The target is a single-stranded DNA-binding protein from Staphylococcus: MPLINQFQVTGTFSKPPHYFDASETPFITFSIKVKRNYHSKNDKPIYDFLSCKAFGATATYIHETCKEEDHVAITGQIQTRRFEYQGERRYATELVVSQLENFPL

The starting design is an 85-residue minibinder: NEEDEGLDEGQKELEENVRVMDIIVEKDKEAKRLLKEARKDKGLAKLLRAKAVALLKKVFAFFFGGDDPEGFRRFVRNLENLAAQ

In silico complex, binder last:
């Protein structure tokens, strides 16, 4: 039986992507702000901030073409990562982007 | 509304995780700056490099963990090579 792990989202870069060019395989990190289809009871928009990364050619493309507030459609796989911050073990769910498409405007 | 408060709390947690990444990004940027400065000031080169390496250890551990000393040495060497340009 095939394993299924895939995401598709559209959103905007909440900050400029940051390229880590020192690793053996370069990678890029960024956060995509995604608006939910519904508003809060206070009639305010609700956003999710999704932690994303990309490697190799995809990372290079994002580094060369994407900037803060650009609208994009992204697809890829969801992974978890364990890390340590301030002496505490933490877990992050990250979107590993394999394809990215820019939207005009 | 209590439902709004629950969703707002989840959004605040996600924003805190973004802030953690911002701190790591700033450490990477500062380390790169220090390595470039170390190449300009031979009298302070050892000190500036030591500061940069300390920052990069936190960056590397954040993404790759702390149990790869050879990987970390290559990570630092790669940044030093980039700073030489």
């Amino acid at each position: 039986m095939p394993l299924i792990n895939q995401f598709q989202v559209t959103g905007t870069f909440s900050k400029p992507p940051h390229y880590f060019d020192a690793s053996e395989t370069p990678f890029i990190t960024f956060s995509i702000k995604v608006k939910r289809n519904y508003h809060s009871k206070n009639d305010k928009p609700i956003y999710d901030f999704l932690s994303c990364k990309a490697f190799g050619a995809t990372a290079t493309y994002i580094h060369e073409t994407c900037k803060e507030e650009d609208h994009v459609a992204i697809t890829g796989q969801i992974q978890t990562r364990r890390f340590e911050y301030q002496g505490e073990r933490r877990y992050a769910t990250e979107l590993v982007v394999s394809q990215l498409e820019n939207f005009p405007l | 509304n209590e439902e709004d408060e629950g969703l707002d709390e989840g959004q605040k947690e996600l924003e805190e995780n973004v802030r953690v990444m911002d701190i790591i990004v700033e450490k990477d940027k500062e380390a790169k700056r220090l390595l470039k400065e170390a190449r300009k000031d031979k009298g302070l080169a050892k000190l500036l490099r030591a500061k940069a390496v300390a920052l990069l250890k936190k960056v590397f551990a954040f993404f790759f963990g702390g149990d790869d000393p050879e990987g970390f040495r290559r990570f630092v060497r790669n940044l030093e090579n980039l700073a030489a340009q």

The site spans several target strands, bearing H18, F20, F27, T29, R81, F83 and Y85, and nearby loops, including D21 to E24. The binder meets it with three helices. Nothing here is assayed: structures and effects on binding alike are a model's predictions. Each step makes one or more swaps in the parent, the best design so far. From here on, target residues are labelled as such; all others are the binder's.

Step 1. With M21R, is binding to the target tightened or loosened?

Prediction: Tightened, and greatly. On helix 1, M21 rests against target T29. Arginine keeps that contact, also lies against target F30, and hydrogen-bonds to the target's F30 backbone and to its T29, S31 and S51. This hydroxyl-rich patch probably suits a long hydrogen-bond donor better than it suits methionine. M21R is carried forward.

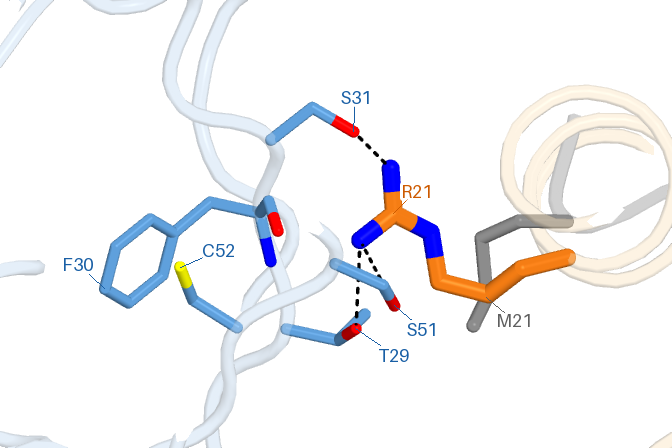
M21R, with the old side chain in gray, the new one in orange, and target T29, F30, S31, S51 and C52 in blue. The close-ups each come from a single predicted structure, whose polar contacts are dashed; the description keeps to bonds found in a majority of the models.

Step 2. Is binding to the target enhanced in the V18A+F63E variant?

Prediction: No, greatly diminished. V18 on helix 1 only grazes target S31, F49 and S51, and alanine makes no lasting contact. F63 on helix 2 sits against target F20, F27 and T29; glutamate loses the threonine contact but forms a salt bridge with target K53. A charge beside aromatic rings may cost more than the bridge returns, though this step cannot separate the swaps. The parent stays.

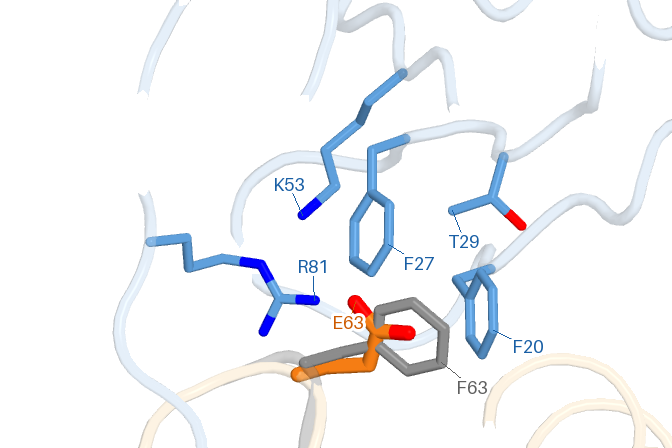
F63E with target F20, F27, T29, K53 and R81.

Step 3. Would L14N+V20I help or hurt the interaction with the target?

Prediction: Help. Both lie on helix 1. L14 leans on target D48, whereas asparagine hydrogen-bonds to the backbone of target F49. The larger I20 keeps valine's contacts with target F83 and Y85 and reaches target R90. Nearby, N17 gains contacts with target F83, R90 and Y91, while R21 loses its hydrogen bond to target T29. Either swap, or both, could be responsible, and both join the parent.

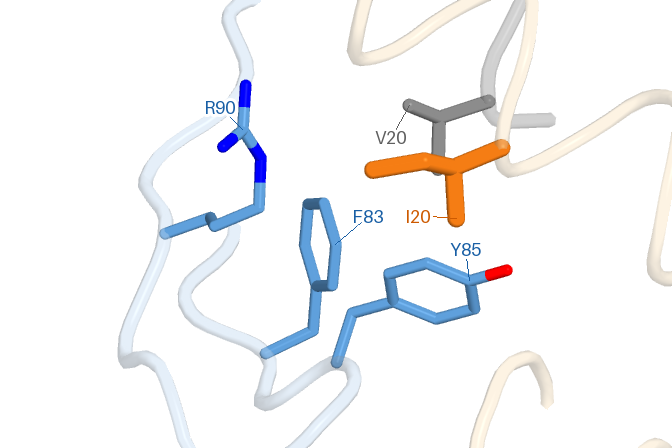
V20I with target F83, Y85 and R90.

Step 4. Is the K32R variant going to bind the target worse?

Prediction: Yes, worse. At this helix 1 position, lysine and arginine each form a salt bridge with target D21, so the contacts leave the decline unexplained. K32 stays.

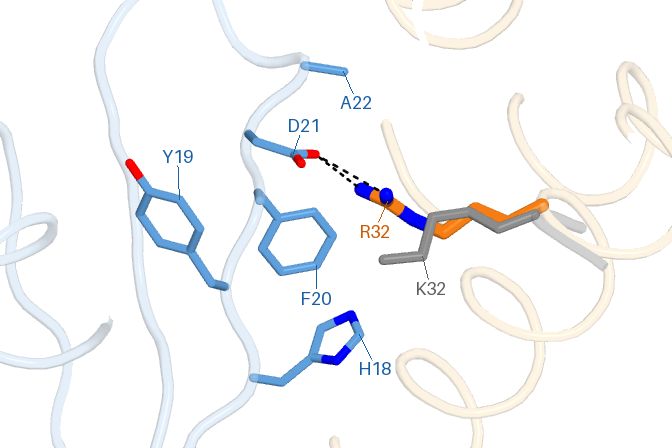
K32R beside target residues H18 to A22.

Step 5. Does R74A tighten or loosen binding to the target?

Prediction: It loosens it, by the look of it. R74 on helix 3 lies against target E24 and forms a salt bridge with it. Alanine, short and neutral, has no stable partner, which suggests that pairing with this acidic loop residue is worthwhile. R74 is retained.

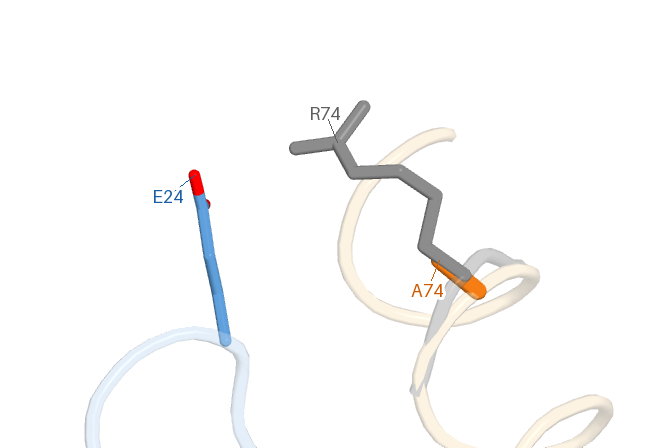
R74A with target E24.

Step 6. Is binding to the target enhanced by N17D+L79W?

Prediction: No, sharply diminished. N17 on helix 1 touches target F83 and A92 and hydrogen-bonds to the target's R90 and Y91 backbone. Aspartate, lacking the amide's donor group, has only a salt bridge with target R90. On helix 3, tryptophan extends leucine's contact with target A22 to target D21. Meanwhile, R21 loses its hydrogen bonds to target S31 and S51. The helix 1 losses are a plausible cause, but neither swap is tested alone. Both are dropped.

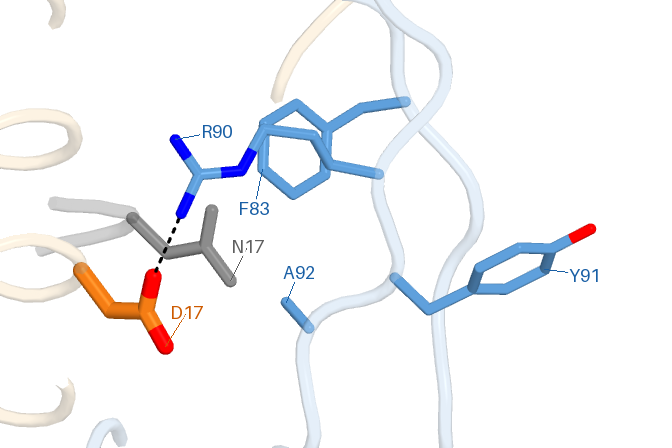
N17D with target F83, R90, Y91 and A92.

Step 7. Would N1Q help or hurt the interaction with the target?

Prediction: Neither, really. In the loop that begins the binder, neither amide holds a contact with the target, so the extra length probably has nothing to act on. The parent is unchanged.

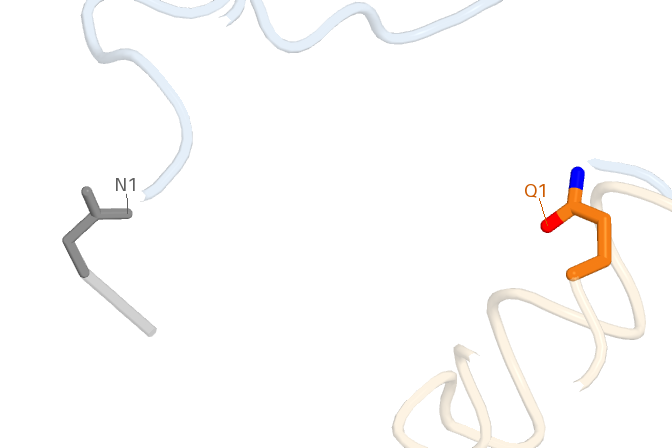
N1Q, with the old binder laid onto the new pose and no target residue near enough to draw.

Step 8. Is the F62Y variant going to bind the target worse?

Prediction: Yes, far worse. F62 on helix 2 nestles against target R81 and F83, and its backbone hydrogen-bonds to that arginine. Tyrosine keeps all this and adds a hydrogen bond to target R81, but N17 loses touch with target A92, and R21 loses its bond to target S51. Accommodating the hydroxyl may disturb the seating of helix 1. F62 stays.

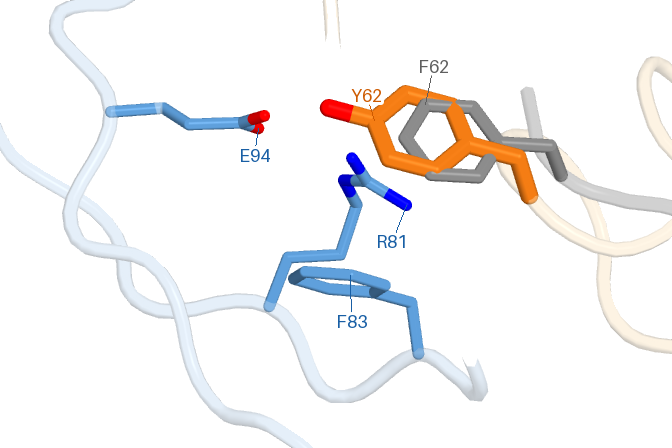
F62Y with target R81, F83 and E94.

Step 9. With E5D, is binding to the target tightened or loosened?

Prediction: Seemingly neither. E5, in the binder's opening loop, only brushes target S40 and N42. The shorter aspartate keeps the charge and makes no persistent contact, so there appears to be little to lose. The parent keeps E5.

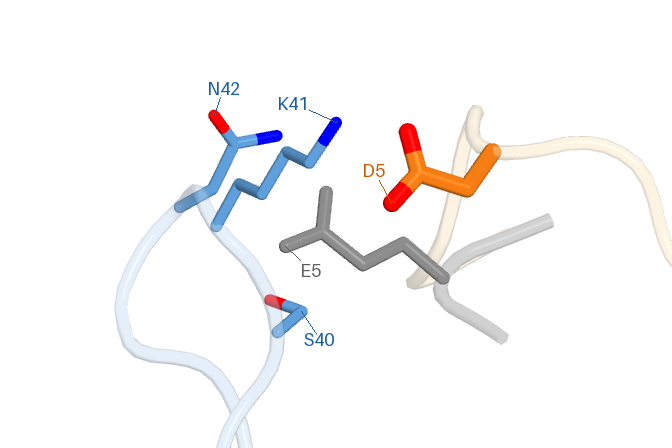
E5D with target S40, K41 and N42.

Step 10. Is binding to the target enhanced in the F63Y variant?

Prediction: No, greatly diminished. Tyrosine meets target F20, F27 and T29 from helix 2, as phenylalanine does. Yet R21 loses its hydrogen bonds to the target's F30 backbone and S31, and N17 parts from target A92. Perhaps this patch cannot take a hydroxyl without displacing neighbouring contacts. The swap is discarded.

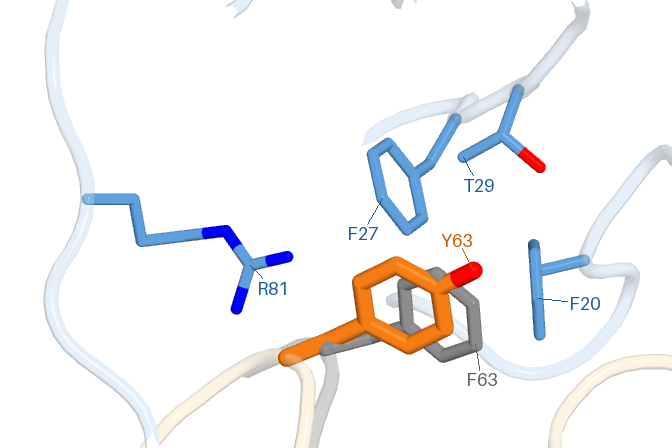
F63Y with target F20, F27, T29 and R81.

Step 11. Would F75V help or hurt the interaction with the target?

Prediction: Hurt. F75 on helix 3 presses on target A22, while the smaller valine just skims target S23. L56 and F60 now reach target A22, but N78 loses its hydrogen bond to that residue's backbone, and N17 and R21 also shed contacts. The ring's bulk may help seat helix 3 against the target loop. F75 remains.

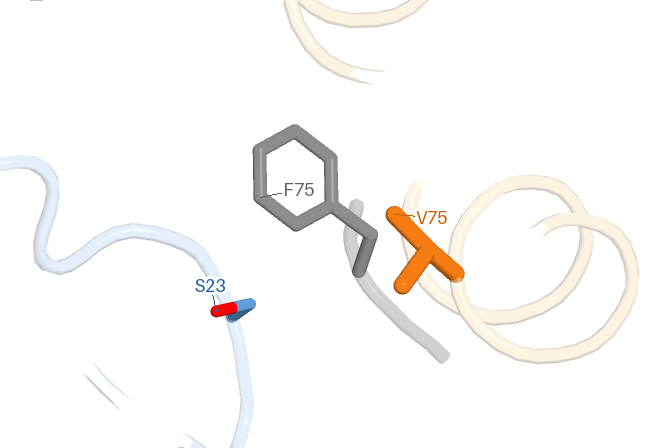
F75V with target S23, the old binder laid onto the new pose.

Step 12. Is the F64Y variant going to bind the target worse?

Prediction: Yes, worse. F64 on helix 2 lies against target S23 and F27. Tyrosine trades that packing for a hydrogen bond to target S23. Since water can also satisfy a serine, the bond probably fails to repay the lost aromatic contact. The parent stays.

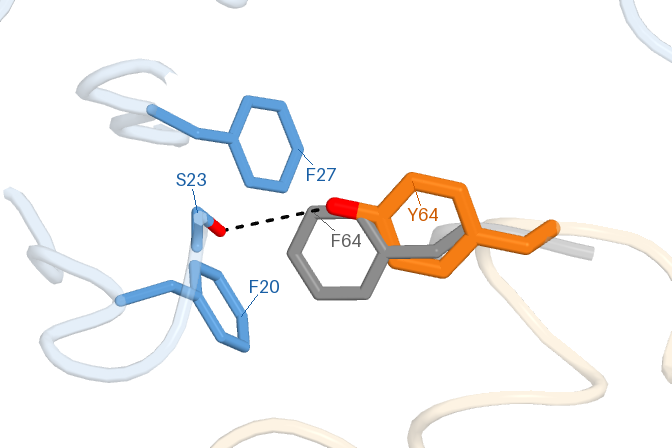
F64Y with target F20, S23 and F27.

Step 13. With R77Q, is binding to the target tightened or loosened?

Prediction: Seemingly neither. Neither side chain engages the target steadily from this spot on helix 3. The contrast with R74A suggests that a positive charge on this helix matters when it has a partner. R77 is kept.

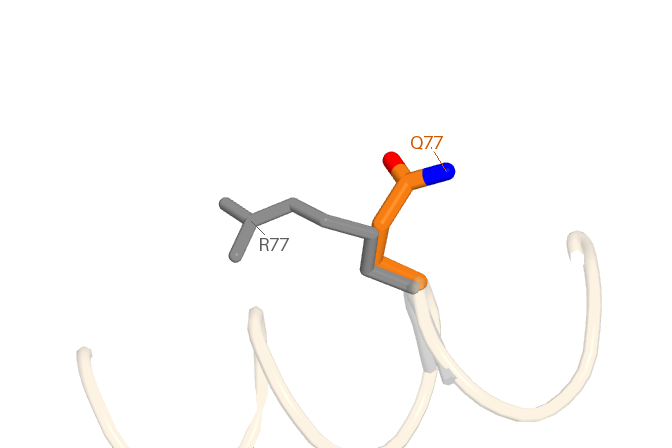
R77Q, with no target residue near enough to draw.

Step 14. Is binding to the target enhanced by F63A?

Prediction: No, severely diminished. Without the ring that spans target F20, F27 and T29, this helix 2 position scarcely reaches target F27 and R81. The binder shifts, picking up contacts with target E84 and Y85 while R21 loses its bonds to the target's F30 backbone and S31. The ring appears to anchor the whole pose, and the parent retains it.

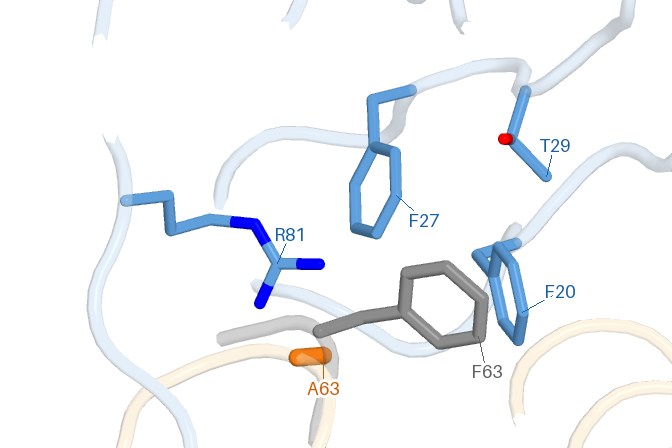
F63A with target F20, F27, T29 and R81.

Step 15. Would N78I help or hurt the interaction with the target?

Prediction: Hurt. N78 on helix 3 touches target A22 and hydrogen-bonds to its backbone. Isoleucine's side chain cannot make that bond and finds no lasting contact. L79 also parts from target A22, and L82 from target D21, so the amide likely pins this stretch of helix to the loop. N78 stays.

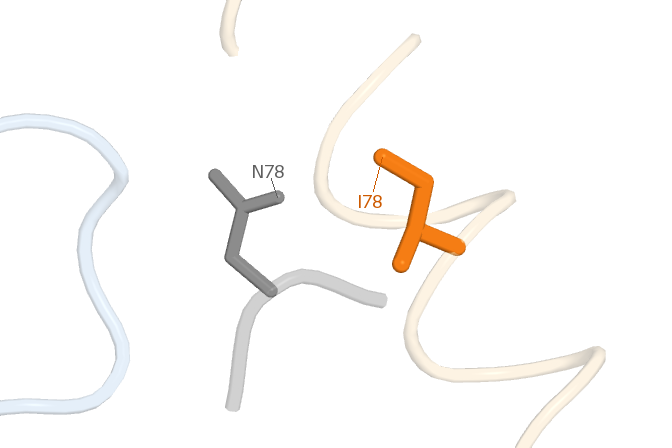
N78I, with the old binder laid onto the new pose and no target residue within drawing range.

Step 16. Is the D28S variant going to bind the target worse?

Prediction: Yes, much worse. D28 on helix 1 hydrogen-bonds to target H18 and rests on target F20, and serine hardly reaches either. With no other contacts changing, the loss looks local: the position seems to need aspartate's reach, and perhaps its charge. The swap is dropped.

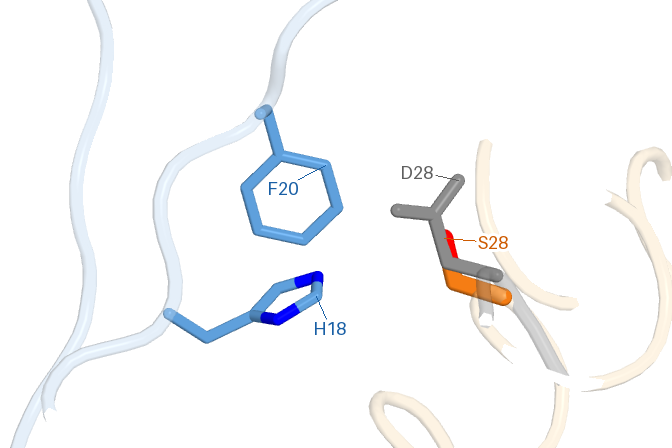
D28S with target H18 and F20.

Step 17. With F63I, is binding to the target tightened or loosened?

Prediction: Loosened, and greatly. Isoleucine still meets target F20 and F27 but misses target T29. Its helix 2 neighbour F64 loses target F27, and R21 loses its bond to target S51. Taken with glutamate, tyrosine and alanine, this suggests that the patch favors a flat, wholly nonpolar ring, and that hydrophobicity alone is insufficient. F63 remains.

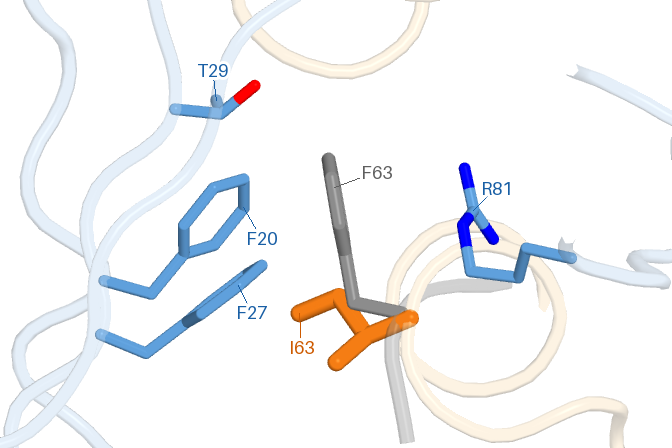
F63I with target F20, F27, T29 and R81.

Step 18. Is binding to the target enhanced in the I23E variant?

Prediction: Yes, enhanced. I23 on helix 1 makes only glancing contact with target Y85, whereas glutamate lies against it and hydrogen-bonds to it. A longer side chain ending in an acceptor plausibly suits both the ring and the hydroxyl of this tyrosine. I23E is carried forward.

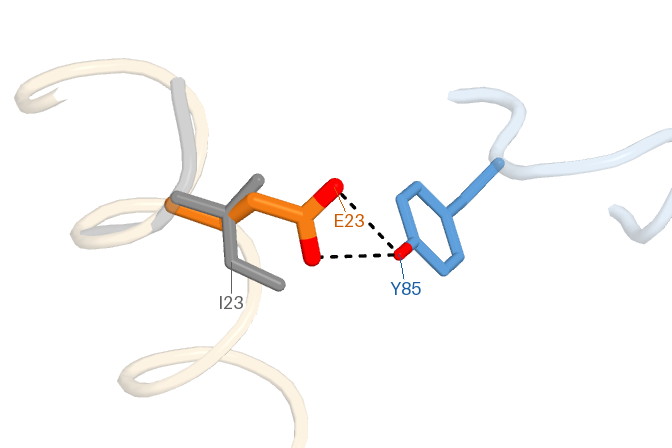
I23E with target Y85.

Step 19. Would L79H help or hurt the interaction with the target?

Prediction: Neither, really. Leucine and histidine both rest on target A22 from helix 3, and that small side chain seems about equally well served by either. The parent keeps L79.

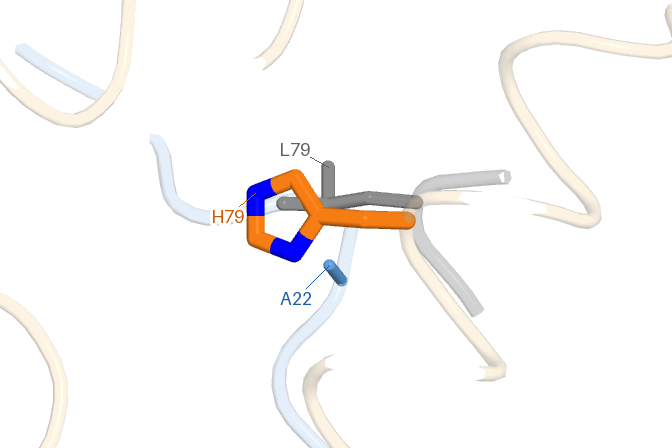
L79H with target A22.

The best design overall carries L14N+V20I+M21R+I23E and is predicted to bind far better than the start: NEEDEGLDEGQKENEENVRIRDEIVEKDKEAKRLLKEARKDKGLAKLLRAKAVALLKKVFAFFFGGDDPEGFRRFVRNLENLAAQ

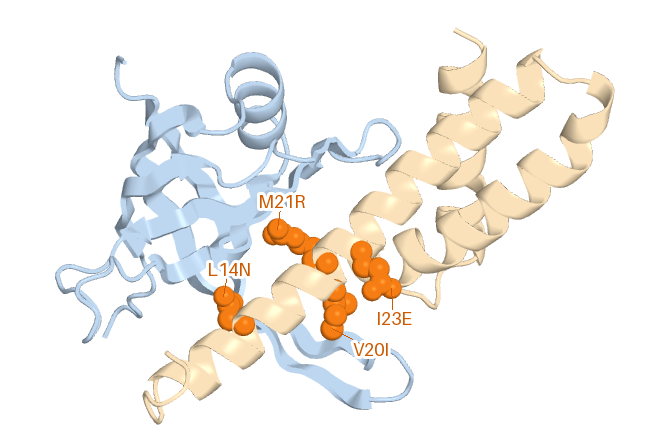
The final complex, with the target in pale blue, the binder in pale orange, and side chains that differ from the start as orange spheres.

For this target, the predictions favor an aromatic centre flanked by well-placed polar groups. Helix 2 supplies the centre, with F62 against target R81 and F83, F63 against target F20, F27 and T29, and F64 against target F20, S23 and F27.

On helix 1, they favor arginine at 21 for the target's F30 backbone, S31 and S51, aspartate at 28 for target H18, glutamate at 23 for target Y85, and lysine over arginine at 32 for target D21. N14 and I20 are supported as a pair, and the case for keeping N17 also rests on a double swap. On helix 3, they favor a positive charge at 74 for target E24, with a bulky ring at 75 and an amide at 78 for target A22. Positions 1, 5, 77 and 79 tolerate the swaps tried.

The predictions argue against adding a hydroxyl to the rings at 62, 63 or 64, replacing F63 with an aliphatic or probably an acidic side chain, shortening the side chains at 28, 74 or 75, and making 78 nonpolar. A new hydrogen bond or salt bridge should not be expected to help when established contacts are lost along with it.